Designing a nanobody against a DUF4178 domain-containing protein

The starting design is a 118-residue nanobody: QVQLQESGGGLVQAGGSLRLSCAASGTIISTAMVGWYRQAPGKERELVAGIFPFGSTEYADSVKSRFTISRDNAKNTVYLQMNSLKPEDTAVYYCAALDVLRGNTHYWGQGTQVTVSS

Its target is a DUF4178 domain-containing protein from Bacteria division TA06, possibly a single domain of it: MTRLILSLVEPDTLWANYWFGSALPDTYPIEHAWLYEQEMFLRDTIDVPEGYAAYGTYIRISEGPGTYGLELYYAGAFLGRDTIEVGGWMLPSLELPVR

Folding the sequences together gives this model.
């Protein structure tokens, strides 16, 4: 697993998209640790199915403007990280179920 | 029903060029993750190039500067332009798409053979 990108999708959604280097040989529980200003505010583990070569997820922007990040882990091993700056403009804050 | 159809493979001499196409039907490719993978005999299927939903691209080190991935949203098609081909590029090339907006459903095409002769 090597390539993760965060994208800001108007008006208030962060998409996380990443590639695996090859199709997964099994179902992998991938841990998603979401960060705001370098502090984790959300942790979720998602089973990525066998045969997948990519995955995506998203969250609503809930902590206001600042630096958001995502770190990915499998079985405690770090897979990758990306960060994105959400501008100084105040975005609507809505509570949504975490995936 | 989403289908991915690869085309453009074939036999080419080393140093030559090919353009692969991955035409999608039954979905909108413009917001999908789309990647080209290749599998040589006896090897695992490996990522060659990918395009993210918002246009960022990634390349395997082995093809960087020689291959270019692009997307034509009007034709719902993703291309892989392969230049300066080498015998080690010989493989079956697969298109893969992940439809993030429709439940993270992942699709594979059937593959197209690329053979680069010395």
């Amino acid at each position: 697993m090597t390539r993760l990108i965060l994208s800001l999708v108007e008006p208030d959604t962060l998409w996380a998209n990443y590639w695996f280097g090859s199709a997964l040989p099994d179902t992998y529980p991938i841990e998603h640790a979401w960060l705001y200003e370098q502090e984790m505010f959300l942790r979720d583990t998602i089973d990525v199915p066998e045969g997948y070569a990519a995955y995506g997820t998203y969250i609503r922007i809930s902590e206001g403007p600042g630096t958001y990040g995502l770190e990915l882990y499998y079985a405690g091993a770090f897979l990758g990280r990306d960060t994105i700056e959400v501008g100084g403009w105040m975005l609507p804050s809505l509570e949504l179920p975490v995936r | 029903q989403v289908q991915l159809q690869e085309s453009g493979g074939g036999l080419v001499q080393a140093g030559g060029s090919l353009r692969l196409s991955c035409a999608a039907s039954g979905t909108i490719i413009s917001t999908a993750m789309v990647g080209w993978y290749r599998q040589a005999p006896g090897k695992e299927r490996e990522l060659v190039a990918g395009i993210f939903p918002f246009g960022s691209t990634e390349y395997a080190d082995s093809v960087k500067s020689r291959f270019t991935i692009s997307r034509d949203n009007a034709k719902n098609t993703v291309y892989l332009q392969m230049n300066s081909l080498k015998p080690e590029d010989t493989a079956v090339y697969y298109c893969a798409a992940l439809d993030v907006l429709r439940g993270n459903t992942h699709y594979w095409g059937q593959g197209t053979q690329v053979t680069v002769s010395s």

All structures and effects on binding here come from computational prediction, not from experiments. Numbering runs sequentially along each chain rather than by an antibody scheme.

The nanobody uses its three binding loops (CDRs) and its framework. Its Met33, Tyr37, Leu47 and Phe52 gather around target Trp19. CDR2 lies across target strands, where binder Glu58 forms a salt bridge with target Arg3, while CDR3 follows the target from Tyr52 to Gly56. Each step alters the current lead, the best design so far.

1. Problem: What does Phe54Ser in CDR2 do? Solution: Predicted affinity decreases. The phenylalanine rests against target Ser7, Val9 and Trp15, whereas serine only grazes Ser7, probably leaving this partly nonpolar patch uncovered. The starting design remains the current lead.

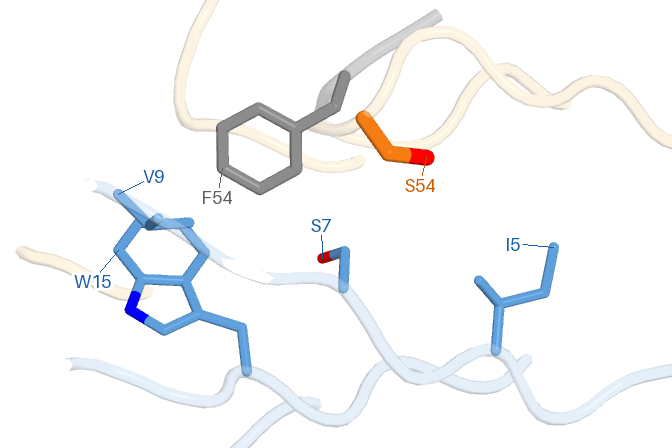
Phe54Ser beside target Ser7, Val9 and Trp15, with the old side chain gray, the new one orange and target residues blue. The close-ups each come from a single predicted structure, whose polar contacts are dashed; some don't hold up in repeat predictions, and the text doesn't count them.

2. Problem: How do Phe54Leu and Tyr59Lys, both in CDR2, fare together? Solution: The design ranks better and becomes the current lead. Leu54 keeps only the contact with target Ser7, but Lys59 makes a backbone hydrogen bond to target Arg3, which tyrosine hardly reached. Binder Tyr37 also gains target Ser22. These gains may outweigh the lost packing, though neither change is tested alone.

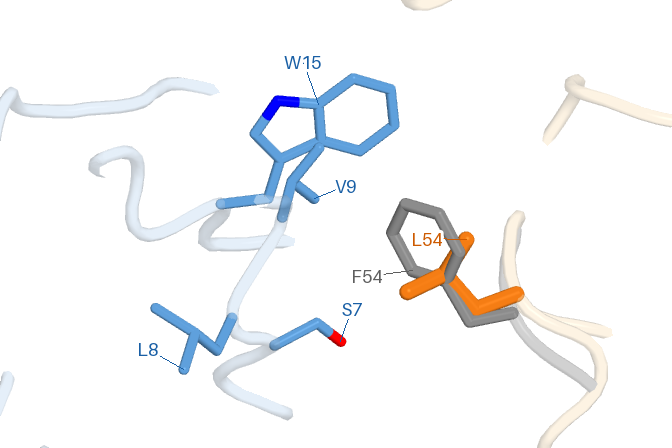
Phe54Leu with target Ser7, Leu8, Val9 and Trp15.

3. Problem: What follows from Val34Ser in CDR1 with Pro53Val in CDR2? Solution: The variant is predicted to bind more weakly and is dropped. Position 34 still only brushes target Trp19, and Val53 meets target Trp15 and Asn17 as proline did. The contacts do not explain the loss.

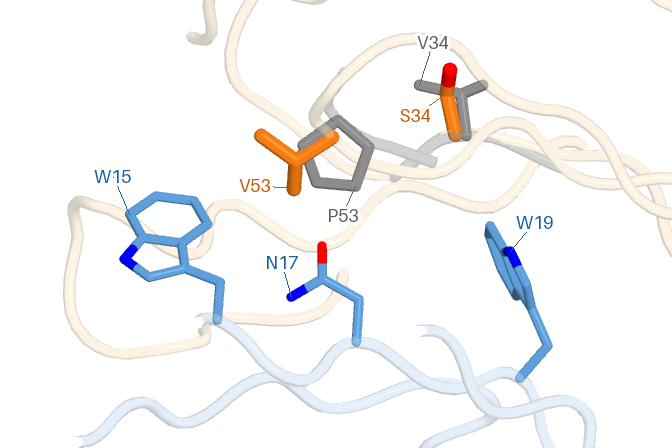
Pro53Val and Val34Ser near target Trp15, Asn17 and Trp19.

4. Problem: What about Met33Val in CDR1 with Ile51Arg in CDR2? Solution: Predicted affinity falls sharply, and the current lead stands. Met33 had reached target Asn17, Tyr18, Trp19 and Ala54, with binder Ile51 on the fringe of that tryptophan. The variant cannot be placed reliably. Valine may be too short, or arginine's charge hard to accommodate.

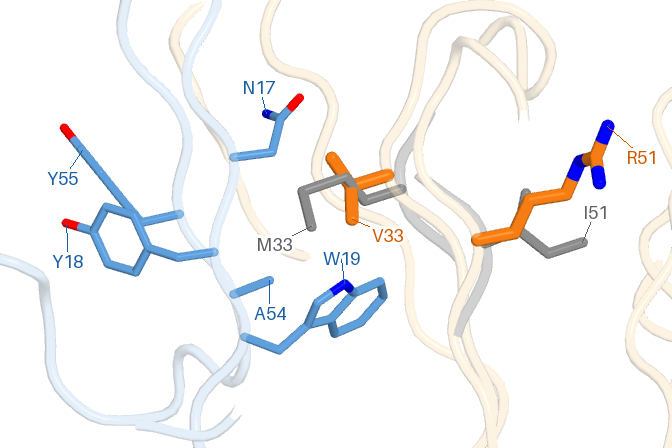
Met33Val and Ile51Arg with target Asn17, Tyr18, Trp19 and Ala54.

5. Problem: How does CDR3 respond to Val100Ile and His106Tyr? Solution: The design ranks far worse and is set aside. Ile100 adds target Gly56. Tyr106 adds target Ala54 and hydrogen-bonds to target Tyr52 instead of Ala53. Meanwhile, binder Tyr37 loses its hydrogen bond to target Phe20 and its contact with target Ser22, and binder Leu98 loses target Ala54. Local gains may come at the expense of the wider fit.

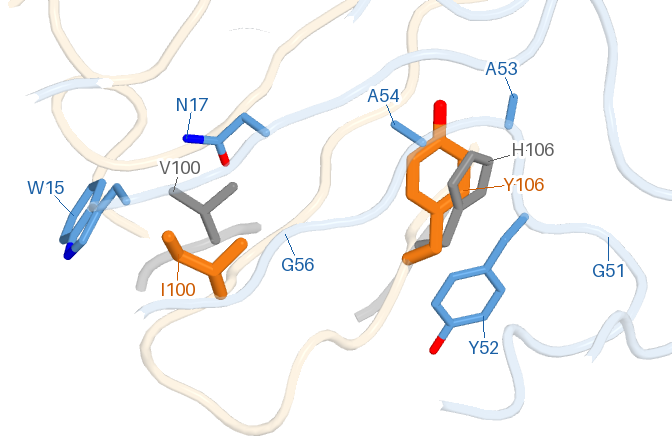
His106Tyr and Val100Ile among target Trp15, Tyr52, Ala53, Ala54 and Gly56.

6. Problem: What happens with Met33Gln and Ile51Leu? Solution: Predicted affinity decreases greatly, so neither is kept. Gln33 hydrogen-bonds to target Asn17 and the Tyr18 backbone, but of methionine's broad packing only that against target Trp19 survives. Leu51 stays peripheral. Polar bonds may be poor compensation for nonpolar contact here, although Leu51 could share the blame.

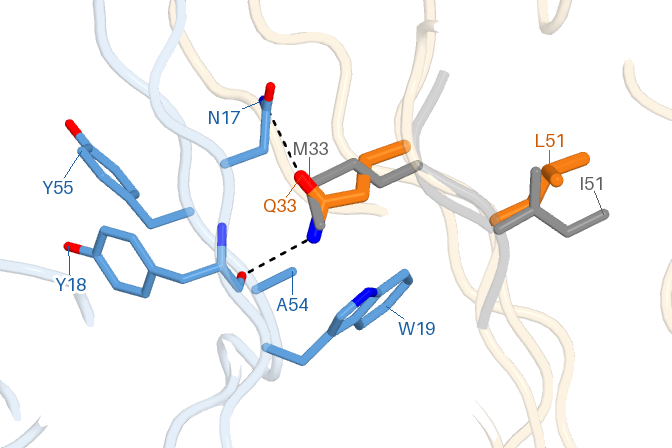
Met33Gln and Ile51Leu beside target Asn17, Tyr18, Trp19 and Ala54.

7. Problem: What is the effect of Ser56Leu and Glu58Arg in CDR2? Solution: The variant is predicted to bind much more weakly and is discarded. Ser56 had only skimmed target Ile5, while Glu58 paired with target Arg3. No dependable complex emerges, but replacing a salt bridge with facing positive charges is a plausible cause.

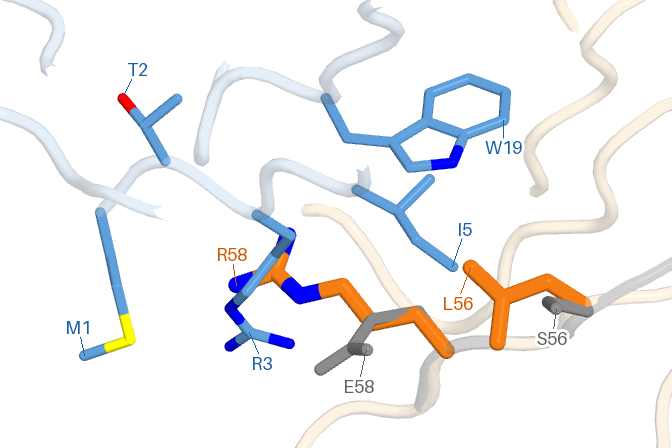
Glu58Arg and Ser56Leu laid onto the earlier design's pose, near target Arg3, Ile5 and Trp19.

8. Problem: Where do Gly50Trp in CDR2 and His106Met in CDR3 take the design? Solution: It ranks far worse, leaving the current lead in place. Gly50 had sat at the edge of target Trp19, and His106 against target Tyr52 and Ala53. The new arrangement is uncertain, so crowding by tryptophan and loss of the histidine ring are only candidate explanations.

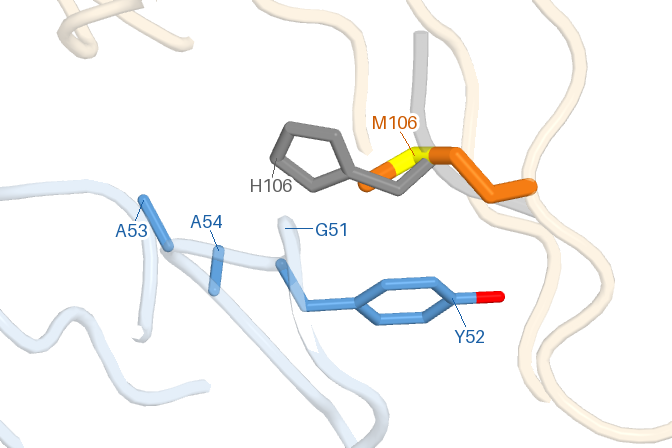
His106Met with target Gly51, Tyr52, Ala53 and Ala54.

9. Problem: What comes of Gly35Lys in CDR1 with Gly50Ala? Solution: Predicted affinity falls steeply, and both glycines stay. Each lies just within reach of target Trp19, and the variant has no trustworthy placement. Lacking side chains, the glycines may leave room that the target's large ring needs.

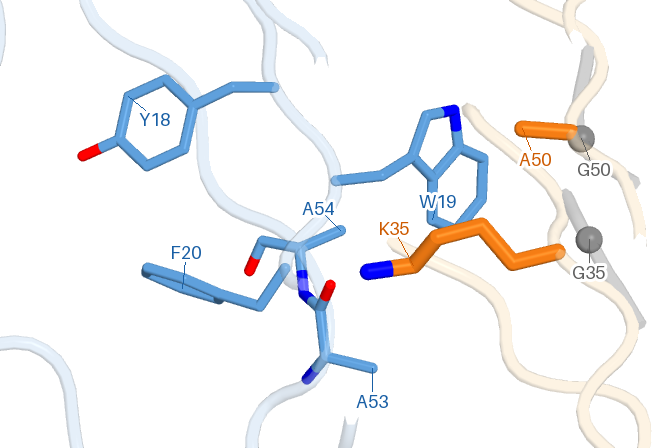
Gly35Lys and Gly50Ala laid onto the earlier design's pose, near target Tyr18, Trp19 and Phe20.

10. Problem: How do Leu54Phe and His106Lys combine? Solution: The pair ranks far worse and is not carried forward. Phe54 adds target Val9. Lys106 keeps target Tyr52 but leaves Ala53, bonding to the target's Gly51 backbone instead. Binder Tyr37 loses target Trp19, Phe20 and Ser22, suggesting that the central interface is disturbed despite new contacts from binder Thr31 and Val100.

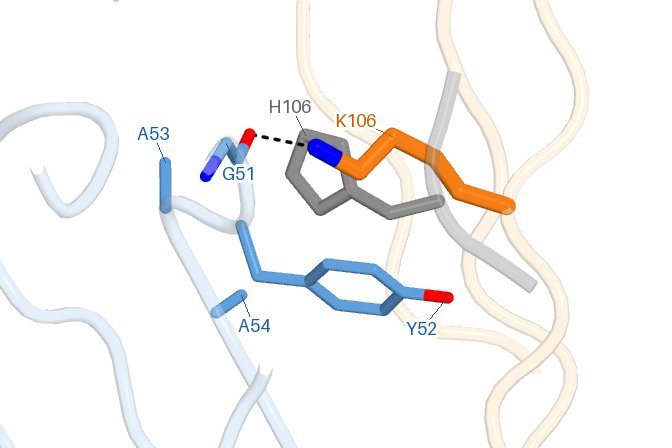
His106Lys beside target Gly51, Tyr52, Ala53 and Ala54.

11. Problem: What does His106Phe do alone? Solution: Predicted affinity rises, making this the current lead. Phe106 gives up the hydrogen bond to target Ala53, makes a backbone one to target Tyr52, and extends its packing from those residues to target Ala54. A nonpolar ring seems to suit this tyrosine and alanine surface. Tyr106 makes similar contacts in step 5, so its hydroxyl or the accompanying Val100Ile may account for the difference.

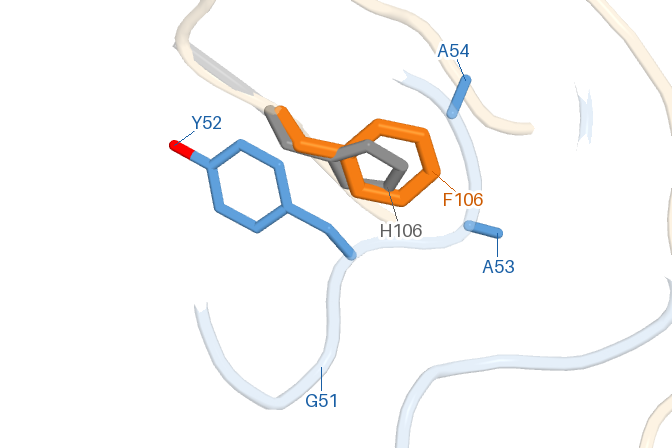
His106Phe near target Gly51, Tyr52, Ala53 and Ala54.

12. Problem: What results from Phe106Leu? Solution: The design is predicted to bind far more weakly, so Phe106 stays. The ring had covered target Tyr52, Ala53 and Ala54, and with leucine no binding mode is reliably defined. Nonpolar character alone appears insufficient without the ring's size and flatness.

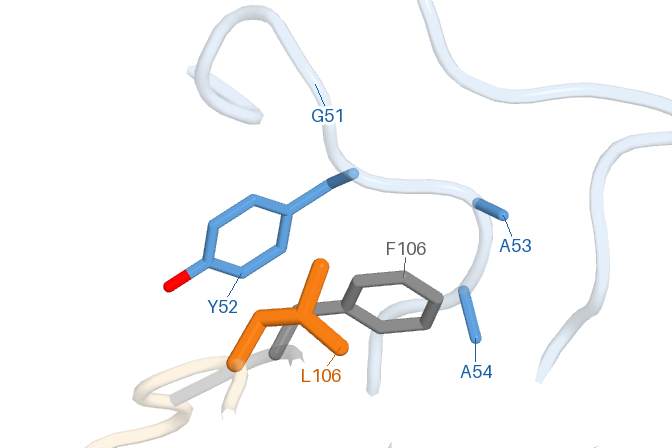
Phe106Leu with target Gly51, Tyr52, Ala53 and Ala54.

13. Problem: How does CDR2 respond to Pro53Leu with Leu54Phe? Solution: The variant is predicted to bind more tightly and becomes the current lead. Leu53 retains target Trp15 and Asn17 and adds a backbone hydrogen bond to the latter, perhaps because leucine has the backbone NH that proline lacks. Phe54 again spans target Ser7, Val9 and Trp15, although binder Leu101 loses that tryptophan. Either change could contribute.

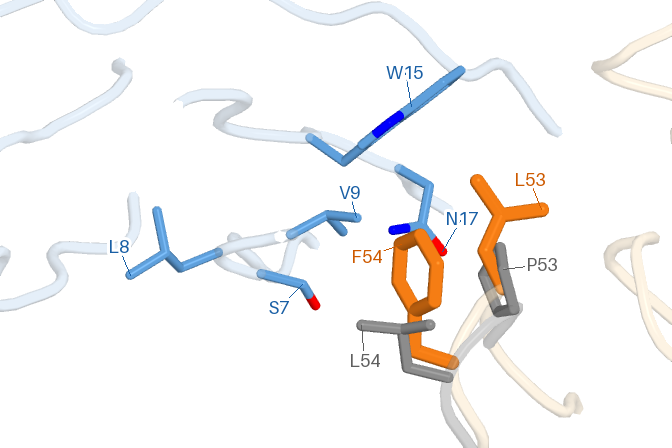
Leu54Phe and Pro53Leu beside target Ser7, Val9, Trp15 and Asn17.

14. Problem: What about Leu53Val with Ser56Thr? Solution: Predicted affinity decreases, and the current lead holds. Thr56 settles against target Ile5, but Val53 loses target Trp15 and the hydrogen bond to target Asn17, which it now scarcely reaches. Framework Arg45 also loses its bond to target Ser22. Valine at 53 again accompanies a loss, though it is never tested alone.

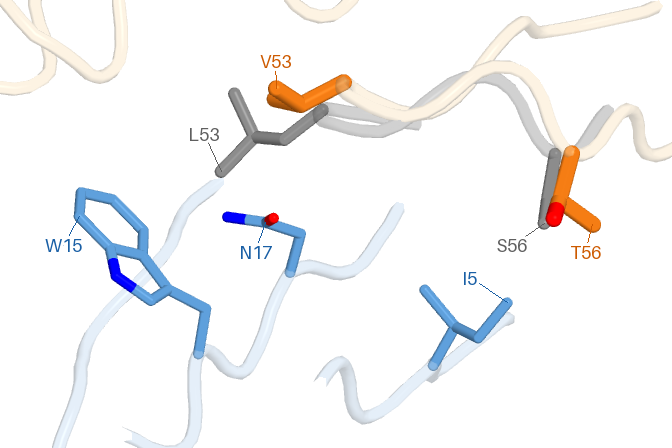
Leu53Val and Ser56Thr near target Ile5, Trp15 and Asn17.

15. Problem: How does Phe106Gln fare? Solution: It ranks far worse and is dropped. Glutamine still touches target Tyr52 and Ala53 and hydrogen-bonds to the latter's backbone, but it loses target Ala54 and the backbone bond to Tyr52. Binder Arg45 again loses its bond to target Ser22. A flexible polar side chain seems a poor substitute for the ring.

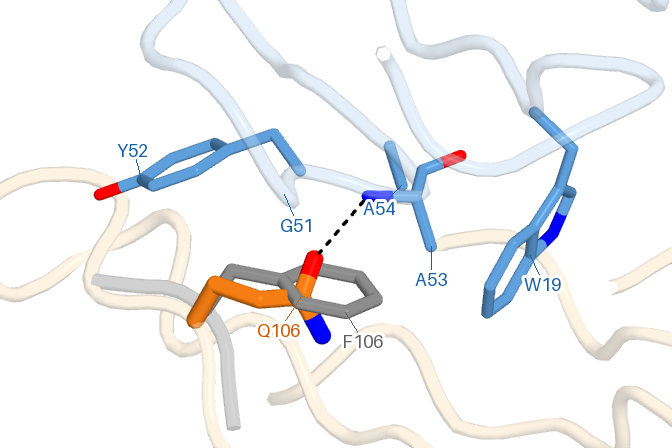
Phe106Gln with target Trp19, Tyr52, Ala53 and Ala54.

16. Problem: What do Val34Phe and Phe106Tyr produce together? Solution: Predicted affinity falls a long way, and neither is adopted. Val34 had been marginal to target Trp19, while Phe106 lay along target Tyr52 to Ala54. The variant's contacts are too uncertain to read. Bulk at 34, the hydroxyl at 106, or both may be responsible.

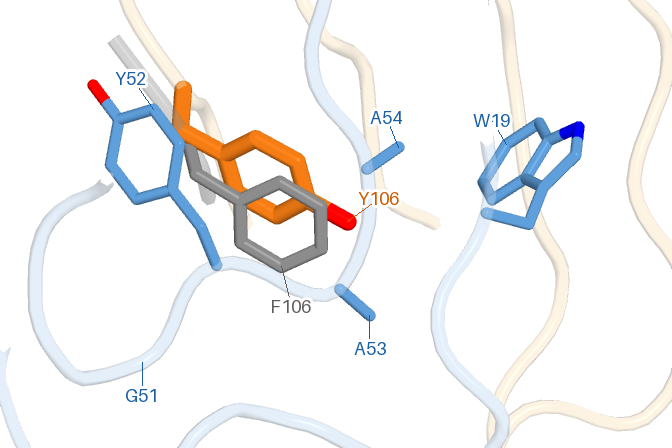
Phe106Tyr beside target Trp19, Tyr52, Ala53 and Ala54.

The best design overall comes from step 13. It carries Pro53Leu, Tyr59Lys and His106Phe, with Phe54 restored. It ranks far better than the start, and its interface is predicted with confidence.

Its sequence is: QVQLQESGGGLVQAGGSLRLSCAASGTIISTAMVGWYRQAPGKERELVAGIFLFGSTEKADSVKSRFTISRDNAKNTVYLQMNSLKPEDTAVYYCAALDVLRGNTFYWGQGTQVTVSS

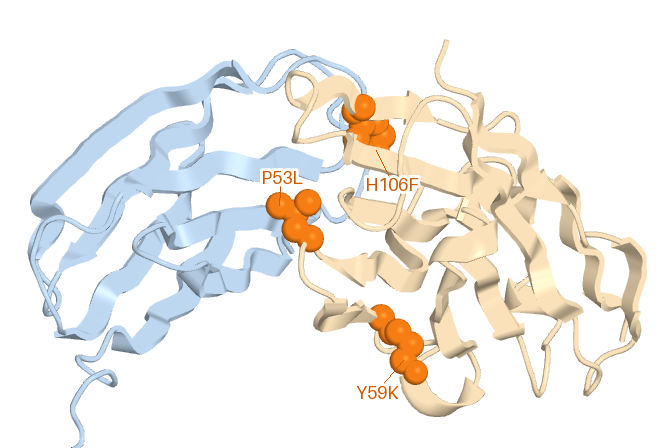
The whole final complex, with the target pale blue, the binder pale orange and side chains that differ from the start as orange spheres.

The predictions favor a binder that surrounds target Trp19 with largely nonpolar side chains (Met33, Tyr37, Leu47 and Phe52) and keeps glycines at 35 and 50. Tyr37 also hydrogen-bonds to the target backbone. In CDR2 they favor Leu53 with Phe54 over target Trp15 and its neighbors, and acidic Glu58 facing target Arg3. Lys59 is retained but is not among the final contacts. In CDR3, Leu98, Asn104 and Phe106 hold the target's Tyr52 to Gly56 stretch, helped by framework Trp108, and phenylalanine at 106 is the best-isolated preference.

Single changes argue against serine at binder position 54 and leucine or glutamine at 106. With less certainty, because the changes come in pairs, the predictions also disfavor a short or polar residue at 33, valine at 53, a positive charge at 58, tyrosine, methionine or lysine at 106, and the replacements tried at 34, 35, 50 and 51, even though these positions hardly contact the target.